Side-chain substitutions in a minibinder against a Pseudomonas DUF3757 protein

The starting design was a 64-residue minibinder that sat mainly against the strands and connecting loops of its target, a DUF3757 domain-containing protein from Pseudomonas.

Target sequence: MMQSKIAVGVFAMMALMGNVYAAEATCPPIEKITQKPLAGGGFEYFAAGPNGSPLQWTGENQEAKEHFLKDSKFTDASNKTSTKAVICTYEGAGDAGVRVVLKAFNDVKPLPDTAWKDDFCKNPNISKCAFKYSTLTEPAKS

Starting binder sequence: VPERYRLVRIVIDNPSEAERRALDRLVDGELWLTSLRGPDGEEYRFTRAEKEGNRYYLYYRVRQ

This is the structural model for those sequences.
Amino acid sequence: MMQSKIAVGVFAMMALMGNVYAAEATCPPIEKITQKPLAGGGFEYFAAGPNGSPLQWTGENQEAKEHFLKDSKFTDASNKTSTKAVICTYEGAGDAGVRVVLKAFNDVKPLPDTAWKDDFCKNPNISKCAFKYSTLTEPAKS
Amino acid sequence: VPERYRLVRIVIDNPSEAERRALDRLVDGELWLTSLRGPDGEEYRFTRAEKEGNRYYLYYRVRQ
Repeated sequence: MMQSKIAVGVFAMMALMGNVYAAEATCPPIEKITQKPLAGGGFEYFAAGPNGSPLQWTGENQEAKEHFLKDSKFTDASNKTSTKAVICTYEGAGDAGVRVVLKAFNDVKPLPDTAWKDDFCKNPNISKCAFKYSTLTEPAKS
Repeated sequence: VPERYRLVRIVIDNPSEAERRALDRLVDGELWLTSLRGPDGEEYRFTRAEKEGNRYYLYYRVRQ
């Protein structure tokens, strides 16, 4: 009467761990976005990547004004699988707006109870545009 | 009353290599444009760019 070998348990754990790479994220809250003036005019934007990643959300608007950051609120997110990009947009009155992108997401899927539709999520509540992903990798140099 | 917009699309066919680099940054969200003002004083607010082969679409909103 011999029990199953440890190898059977390892295979079952590997099968269950097929979902272990799924992590959850949102776009960065506007309060976590910082800006840097561009030499030619406008601003560059940065935010820390999700889940302790050393990667950053980045964005640029060569005609942005300093007040755009403080005057903008989350409006939408979009996913572009072909470039591994999640693009986050924040808008304010007039032409105020900020956009950041992180081009590193693999296998992006909506979380349940979100406003995602066809790789686009428009909602003032950033948590309604939460998503999961398997891994982060740097995009190929292009 | 909530803001009302109509979407306006500008099509760019076969852009130059230099234009393509800037347009790809718009598609990827790395670069964003400021609003344009139309001849009637209407403000065209850039929303996004999309790419299909050698063709690019720039989408603007116009406040109603």

All structures and effects on binding described here were computed, not measured.

A binder loop occupied the middle of the interface. Its Glu30 and Trp32 formed backbone hydrogen bonds with the backbone of target Glu60, and Trp32 lay against target Thr89, Gly97, Val98 and Arg99. From the binder's first helix, Arg25 and Asp28 made salt bridges with target Glu60 and Lys103, respectively. From its third strand, Arg45 hydrogen-bonded to the backbone of target Gly92, Gly94 and Ala96. Each candidate carried one substitution and was compared with its parent, the best design up to that point.

Candidate 1. Changing binder Trp32 to Val was expected to weaken the complex greatly. Tryptophan had spread its rings across target Thr89, Gly97, Val98 and Arg99, whereas the valine variant could not be placed on the target with confidence. A short, branched side chain probably could not cover this stretch of strand surface. The parent was kept.

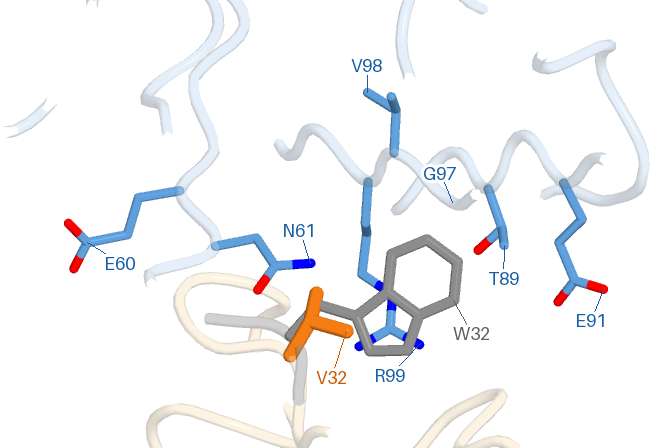
Binder Trp32 to Val, with the old side chain in gray, the new one in orange and target residues in blue, including Glu60, Thr89, Val98 and Arg99. Only one of the repeated predictions is pictured each time, with dashes for its possible hydrogen bonds; the text counts only contacts that most of the models share.

Candidate 2. The change from Glu43 to Arg, in the third strand, gave what was predicted to be a better binder. Glutamate had only grazed target Gly94 and Asp95, while arginine rested against Gly94 and formed a salt bridge with Asp95. Binder Ser35 also gained a hydrogen bond to Asp95, although binder Arg45 lost its packing against target Glu91. Placing a positive charge where a negative one had faced the aspartate plausibly explained the gain. This candidate became the parent.

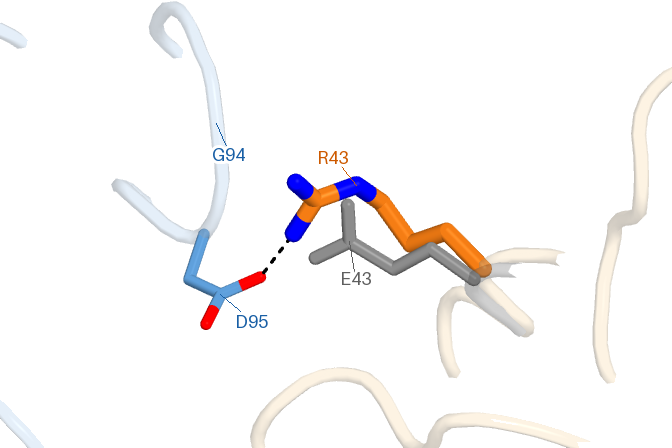
Binder Glu43 to Arg, beside target Gly94 and Asp95.

Candidate 3. Taking binder Gly29 to Thr lowered the predicted affinity sharply. This loop glycine, just past the helix, had made only glancing contact with target Ile87, Arg99 and Val101, yet no reliable binding arrangement emerged once it was replaced. Glycine fits tight spaces and adopts backbone angles that are costly for threonine, and either property may have mattered here. Gly29 was retained.

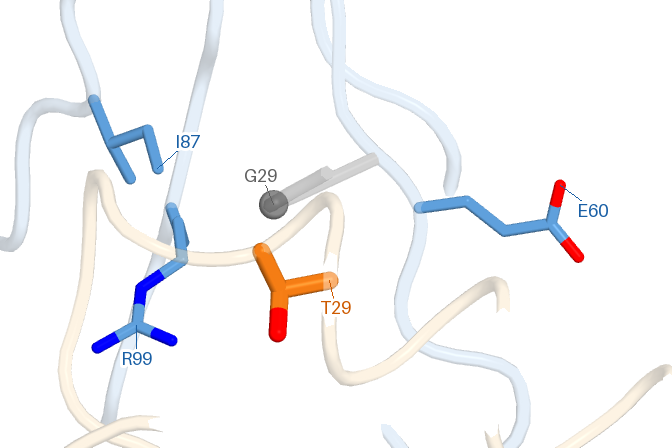
Binder Gly29 to Thr, superimposed on the parent's pose, with target Glu60, Ile87 and Arg99.

Candidate 4. Given the substitution of Ser35 to Lys, the variant was expected to bind about as well as its parent. The loop serine's hydrogen bond to target Asp95 gave way to packing against target Glu63 and Asp95 and a backbone hydrogen bond with Glu63. However, the lysine came near the like charge of target Lys65, and binder Thr34 lost its own packing against Glu63 and Asp95. Gains and losses appeared to cancel, and the parent stood.

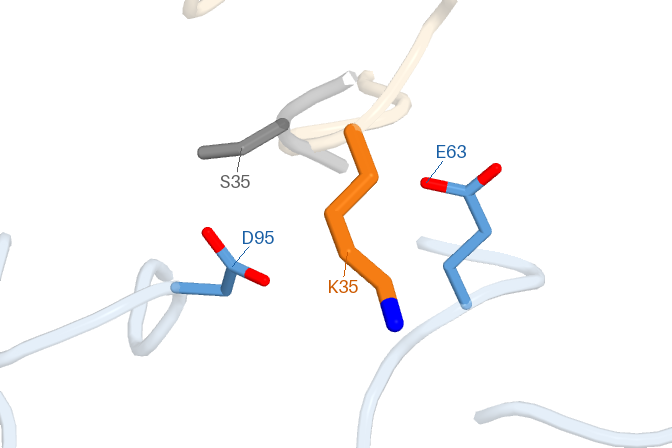
Binder Ser35 to Lys, near target Glu63 and Asp95.

Candidate 5. With binder Ser35 changed to Pro, predicted binding went up. Proline lay against target Asp95 instead of hydrogen-bonding to it, and binder Arg45 lost its bond to the backbone of target Ala96. These contacts alone did not explain the gain, especially since lysine had also packed against Asp95. Proline restricts the backbone and may have held the loop in a shape suited to binding. The substitution was carried forward with Arg43.

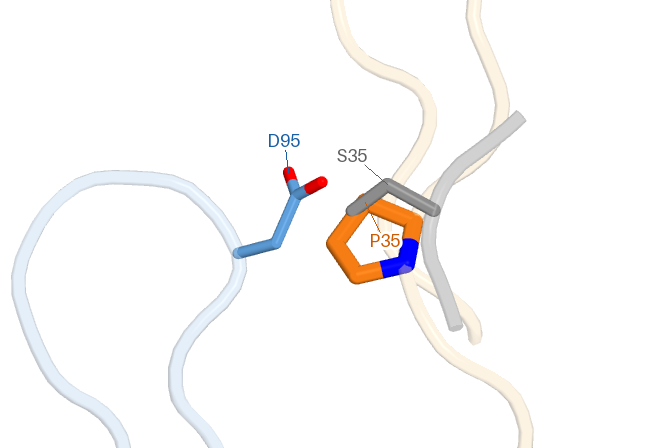
Binder Ser35 to Pro, next to target Asp95.

Candidate 6. The Asp28 to Leu substitution was roughly neutral with respect to modelled affinity. This position in the binder's helix exchanged a salt bridge with target Lys103 for packing against target Thr83, and binder Arg45 picked up a hydrogen bond to the backbone of target Gly92. The new contacts may have made up for the lost charge pair. Leucine was not adopted.

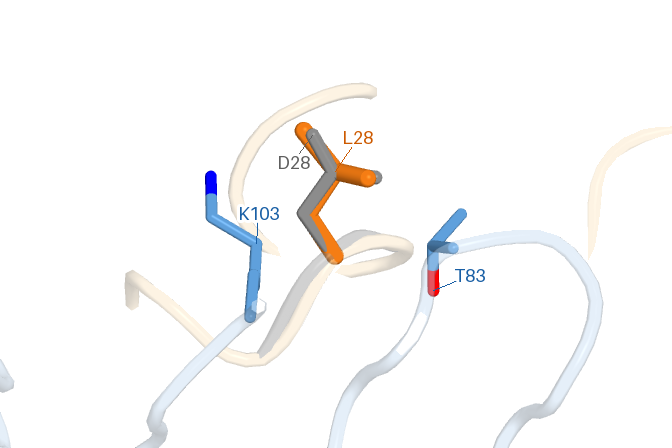
Binder Asp28 to Leu, with target Thr83 and Lys103.

Candidate 7. Changing binder Trp32 to Phe was expected to strengthen the complex. In the parent, tryptophan leaned on target Thr89 and Arg99. Phenylalanine settled against target Gly97, Val98 and Arg99 and preserved the backbone pairing with target Glu60, while binder Arg45 gained a hydrogen bond to the backbone of target Gly92. Together with the valine result, this suggested that the site favored a flat aromatic ring and accommodated the smaller one better. This candidate became the parent.

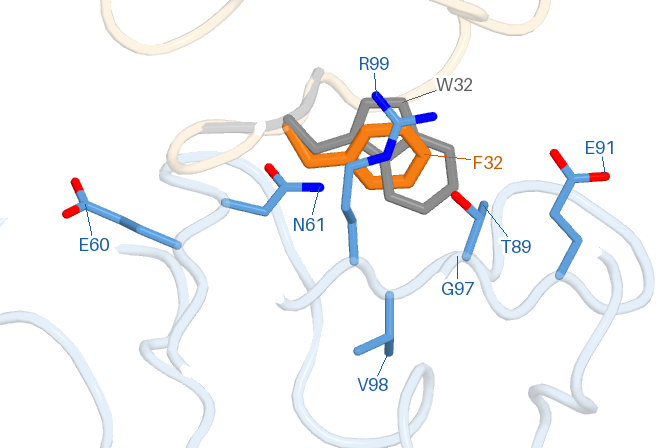
Binder Trp32 to Phe, among target residues including Glu60, Thr89, Gly97, Val98 and Arg99.

Candidate 8. Leu33 to Arg, in the binder's central loop, was computed to be an essentially neutral change. Leucine had just brushed target Asn61, whereas arginine reached target Glu63 and formed a salt bridge. Such a pair can return little more than the cost of shedding water and ordering a long side chain, which may have been the case here. Leu33 stayed.

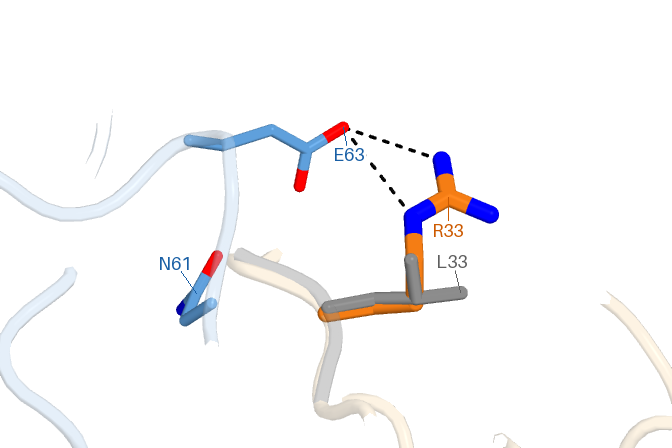
Binder Leu33 to Arg, near target Asn61 and Glu63.

Candidate 9. Taking binder Leu33 to Tyr lowered the predicted affinity by a large margin. In place of leucine's faint contact with target Asn61, tyrosine packed against target Glu63 and hydrogen-bonded to it. Binder Phe32 added contact with target Thr89, and binder Arg45 added packing and a salt bridge with target Glu91. However, binder Thr34 and Pro35 lost their packing against target Phe68 and Asp95, respectively, and binder Arg43 lost its hydrogen bond to the backbone of target Gly94. The rigid ring may have displaced its neighbors in a way that flexible arginine had not. The parent was kept.

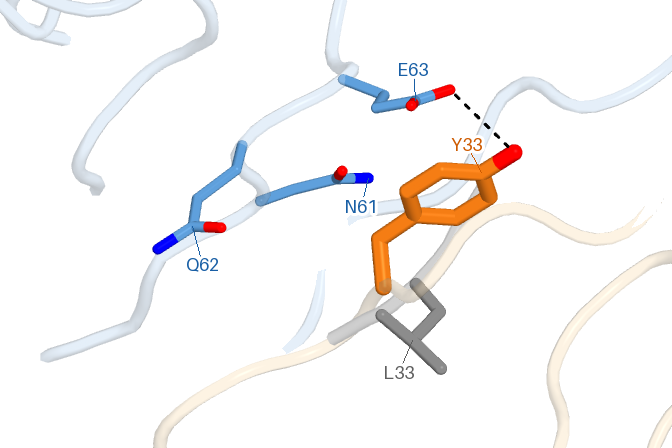
Binder Leu33 to Tyr, beside target Asn61, Gln62 and Glu63.

Candidate 10. Given the substitution of binder Arg25 to Pro, the variant was expected to fall short of its parent in binding. Arginine had formed a salt bridge with target Glu60, and proline made no lasting contact with the target. Proline also lacks the amide hydrogen that a helix uses, so distortion of the first helix may have added to the loss. Arg25 was retained.

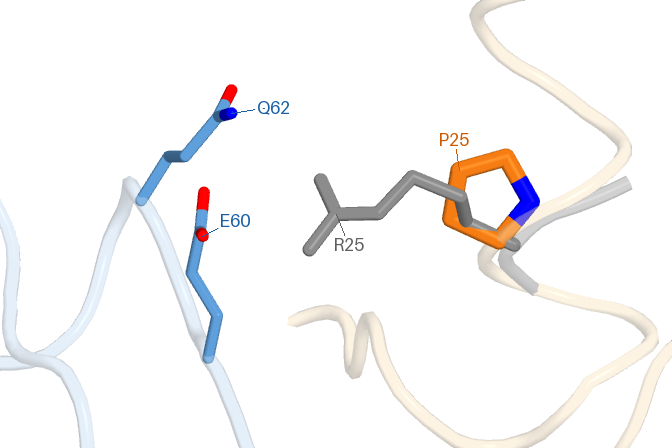
Binder Arg25 to Pro, with target Glu60 and Gln62.

Candidate 11. With binder Arg43 changed to Ile, predicted binding went down. Isoleucine did not engage the target consistently, giving up the salt bridge with target Asp95 along with the packing and hydrogen bond at target Gly94. Binder Arg45 also lost its bond to the backbone of target Gly92. Like the earlier comparison with glutamate, this pointed to a preference for a long, positively charged side chain. Arg43 remained.

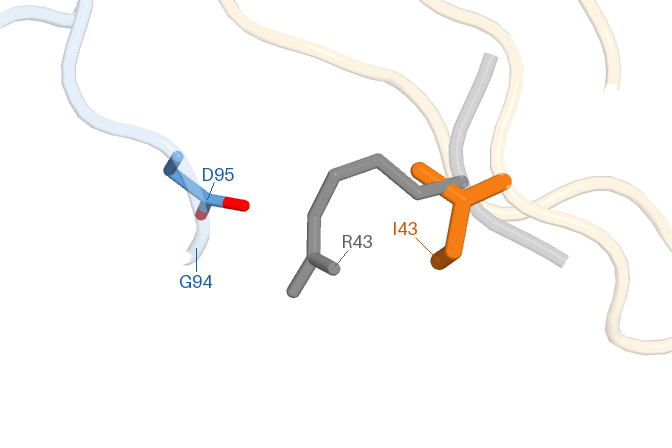
Binder Arg43 to Ile, next to target Gly94 and Asp95.

Candidate 12. The Thr34 to Met substitution had little effect on modelled affinity. Both residues packed against target Phe68 and Asp95 from the binder's loop, but methionine traded threonine's hydrogen bond to target Asn61 for contact with target Glu63. The added surface apparently offset the lost polar interaction. The parent was unchanged.

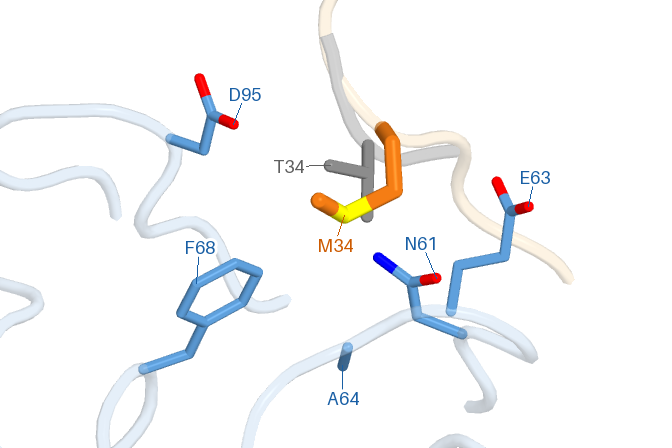
Binder Thr34 to Met, with target Asn61, Glu63, Ala64, Phe68 and Asp95.

Candidate 13. Changing binder Thr47 to Ser was expected to leave the complex about as strong as before. This third-strand position hydrogen-bonded to target Arg99 through its backbone, and serine did the same. A backbone contact presumably had little need of threonine's extra methyl group. Serine was not carried forward.

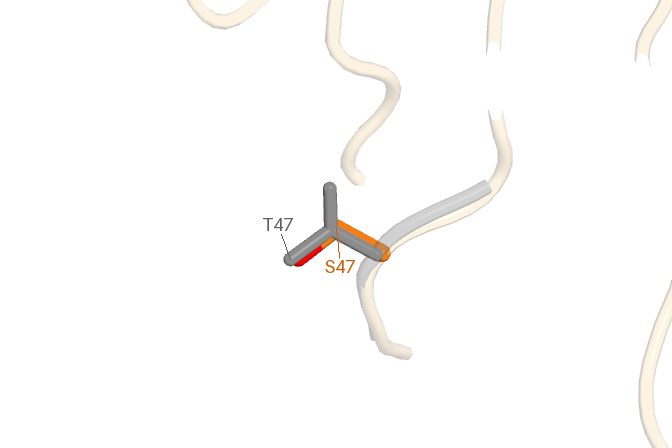
Binder Thr47 to Ser, with no target residue near enough to be drawn.

Candidate 14. The change from Glu30 to Asn gave what was predicted to be a worse binder. The loop kept its backbone pairing with target Glu60, but the shorter, uncharged side chain lost the salt bridge with target Lys103. Binder Leu31 gained a backbone hydrogen bond to target Arg99, and binder Phe32 gained packing against target Asn61 and Thr89. Meanwhile, binder Thr34 lost its contacts with target Asn61 and Phe68, and binder Arg43 its hydrogen bond to target Gly94. The charge pair may therefore have helped to seat the whole loop. Glu30 was kept.

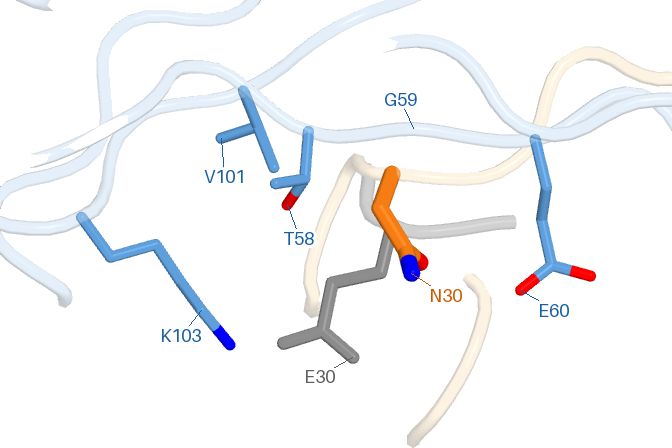
Binder Glu30 to Asn, near target Thr58, Gly59, Glu60, Val101 and Lys103.

Candidate 15. Returning binder Pro35 to Ser lowered the predicted affinity. Proline had rested against target Asp95, whereas serine now only skimmed that residue and target Gly94. A new salt bridge between binder Arg45 and target Glu91 did not make up the difference. Proline thus outranked serine with either tryptophan or phenylalanine at position 32, consistent with a role in shaping the loop, and it was retained.

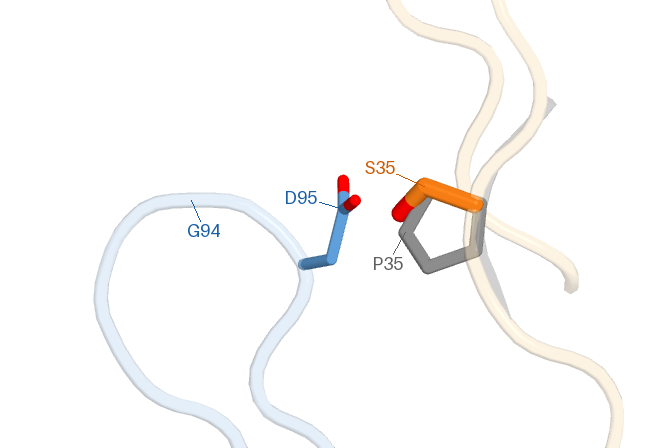
Binder Pro35 to Ser, beside target Gly94 and Asp95.

Candidate 16. Given the substitution of binder Arg45 to Lys, the variant was expected roughly to equal its parent in binding. Arginine had hydrogen-bonded to the backbone of target Gly92, Gly94 and Ala96, while lysine made only marginal contact with target Glu91, Gly92 and Gly94. Binder Arg43 also lost its hydrogen bond to Gly94. The contacts did not account for this tolerance, although keeping a positive charge near an acidic surface may have sufficed. The parent stood.

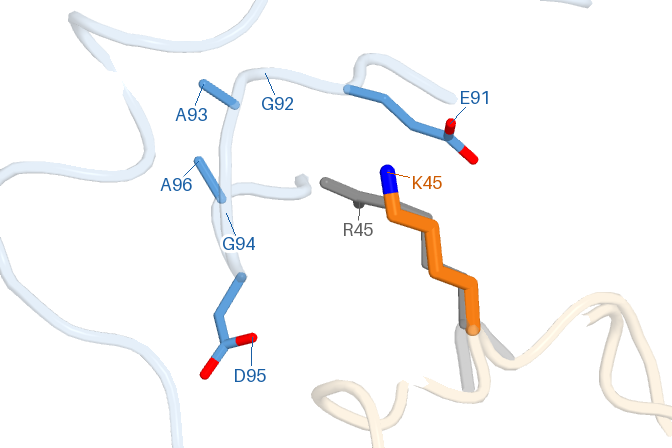
Binder Arg45 to Lys, along the target segment from Glu91 to Ala96.

Candidate 17. The Phe32 to Glu substitution reduced modelled affinity. Glutamate kept the backbone pairing with target Glu60, packed against target Asn61 and Arg99, and formed a salt bridge with Arg99. However, it no longer covered target Gly97 and Val98, and it brought a negative charge close to target Glu91. Elsewhere, binder Thr34 moved its hydrogen bond from target Asn61 to Glu63, and binder Arg45 and Phe46 gained packing against target Glu91 and Arg99, respectively. The new contacts seemed a poor exchange for aromatic packing, and Phe32 was kept.

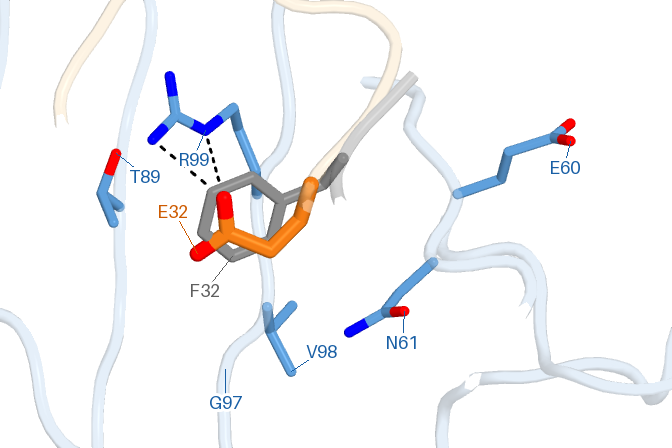
Binder Phe32 to Glu, among target Glu60, Asn61, Thr89, Gly97, Val98 and Arg99.

The best design overall was candidate 7, which combined Glu43 to Arg, Ser35 to Pro and Trp32 to Phe. It was predicted to bind far better than the starting design, and its interface was modelled with confidence.

Final binder sequence: VPERYRLVRIVIDNPSEAERRALDRLVDGELFLTPLRGPDGERYRFTRAEKEGNRYYLYYRVRQ

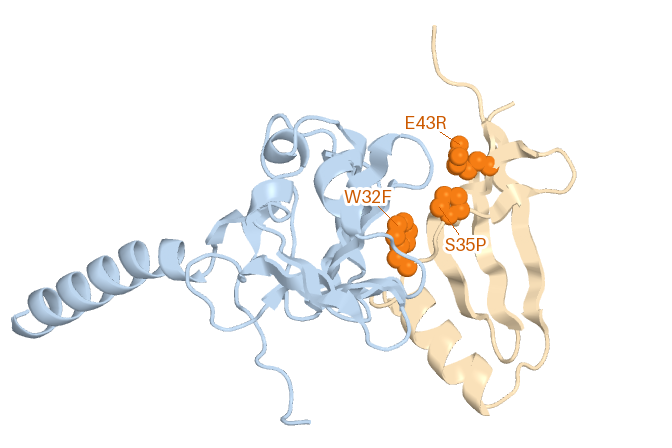
The whole final complex, with the target in pale blue, the binder in pale orange and the side chains that differ from the start as orange spheres.

Against this target, the predictions favored a binder loop that paired with the backbone of target Glu60 and laid an aromatic ring from position 32, best as phenylalanine, over target Gly97, Val98 and Arg99. They also favored glycine at binder position 29 and proline at 35, probably for fit and loop shape. Around the loop they favored complementary charges, with binder Arg25 facing target Glu60, binder Glu30 facing target Lys103 and binder Arg43 facing target Asp95. Binder positions 28, 34, 45 and 47 each tolerated the one alternative tried, and position 33 accepted leucine or arginine.

The predictions weighed most heavily against valine at binder position 32, threonine at 29 and tyrosine at 33. They also disfavored an acid at 32, serine at 35, proline at 25 and loss of the charge at 30 or 43. An added salt bridge or hydrogen bond did not by itself improve predicted binding, particularly where existing packing was lost along the way.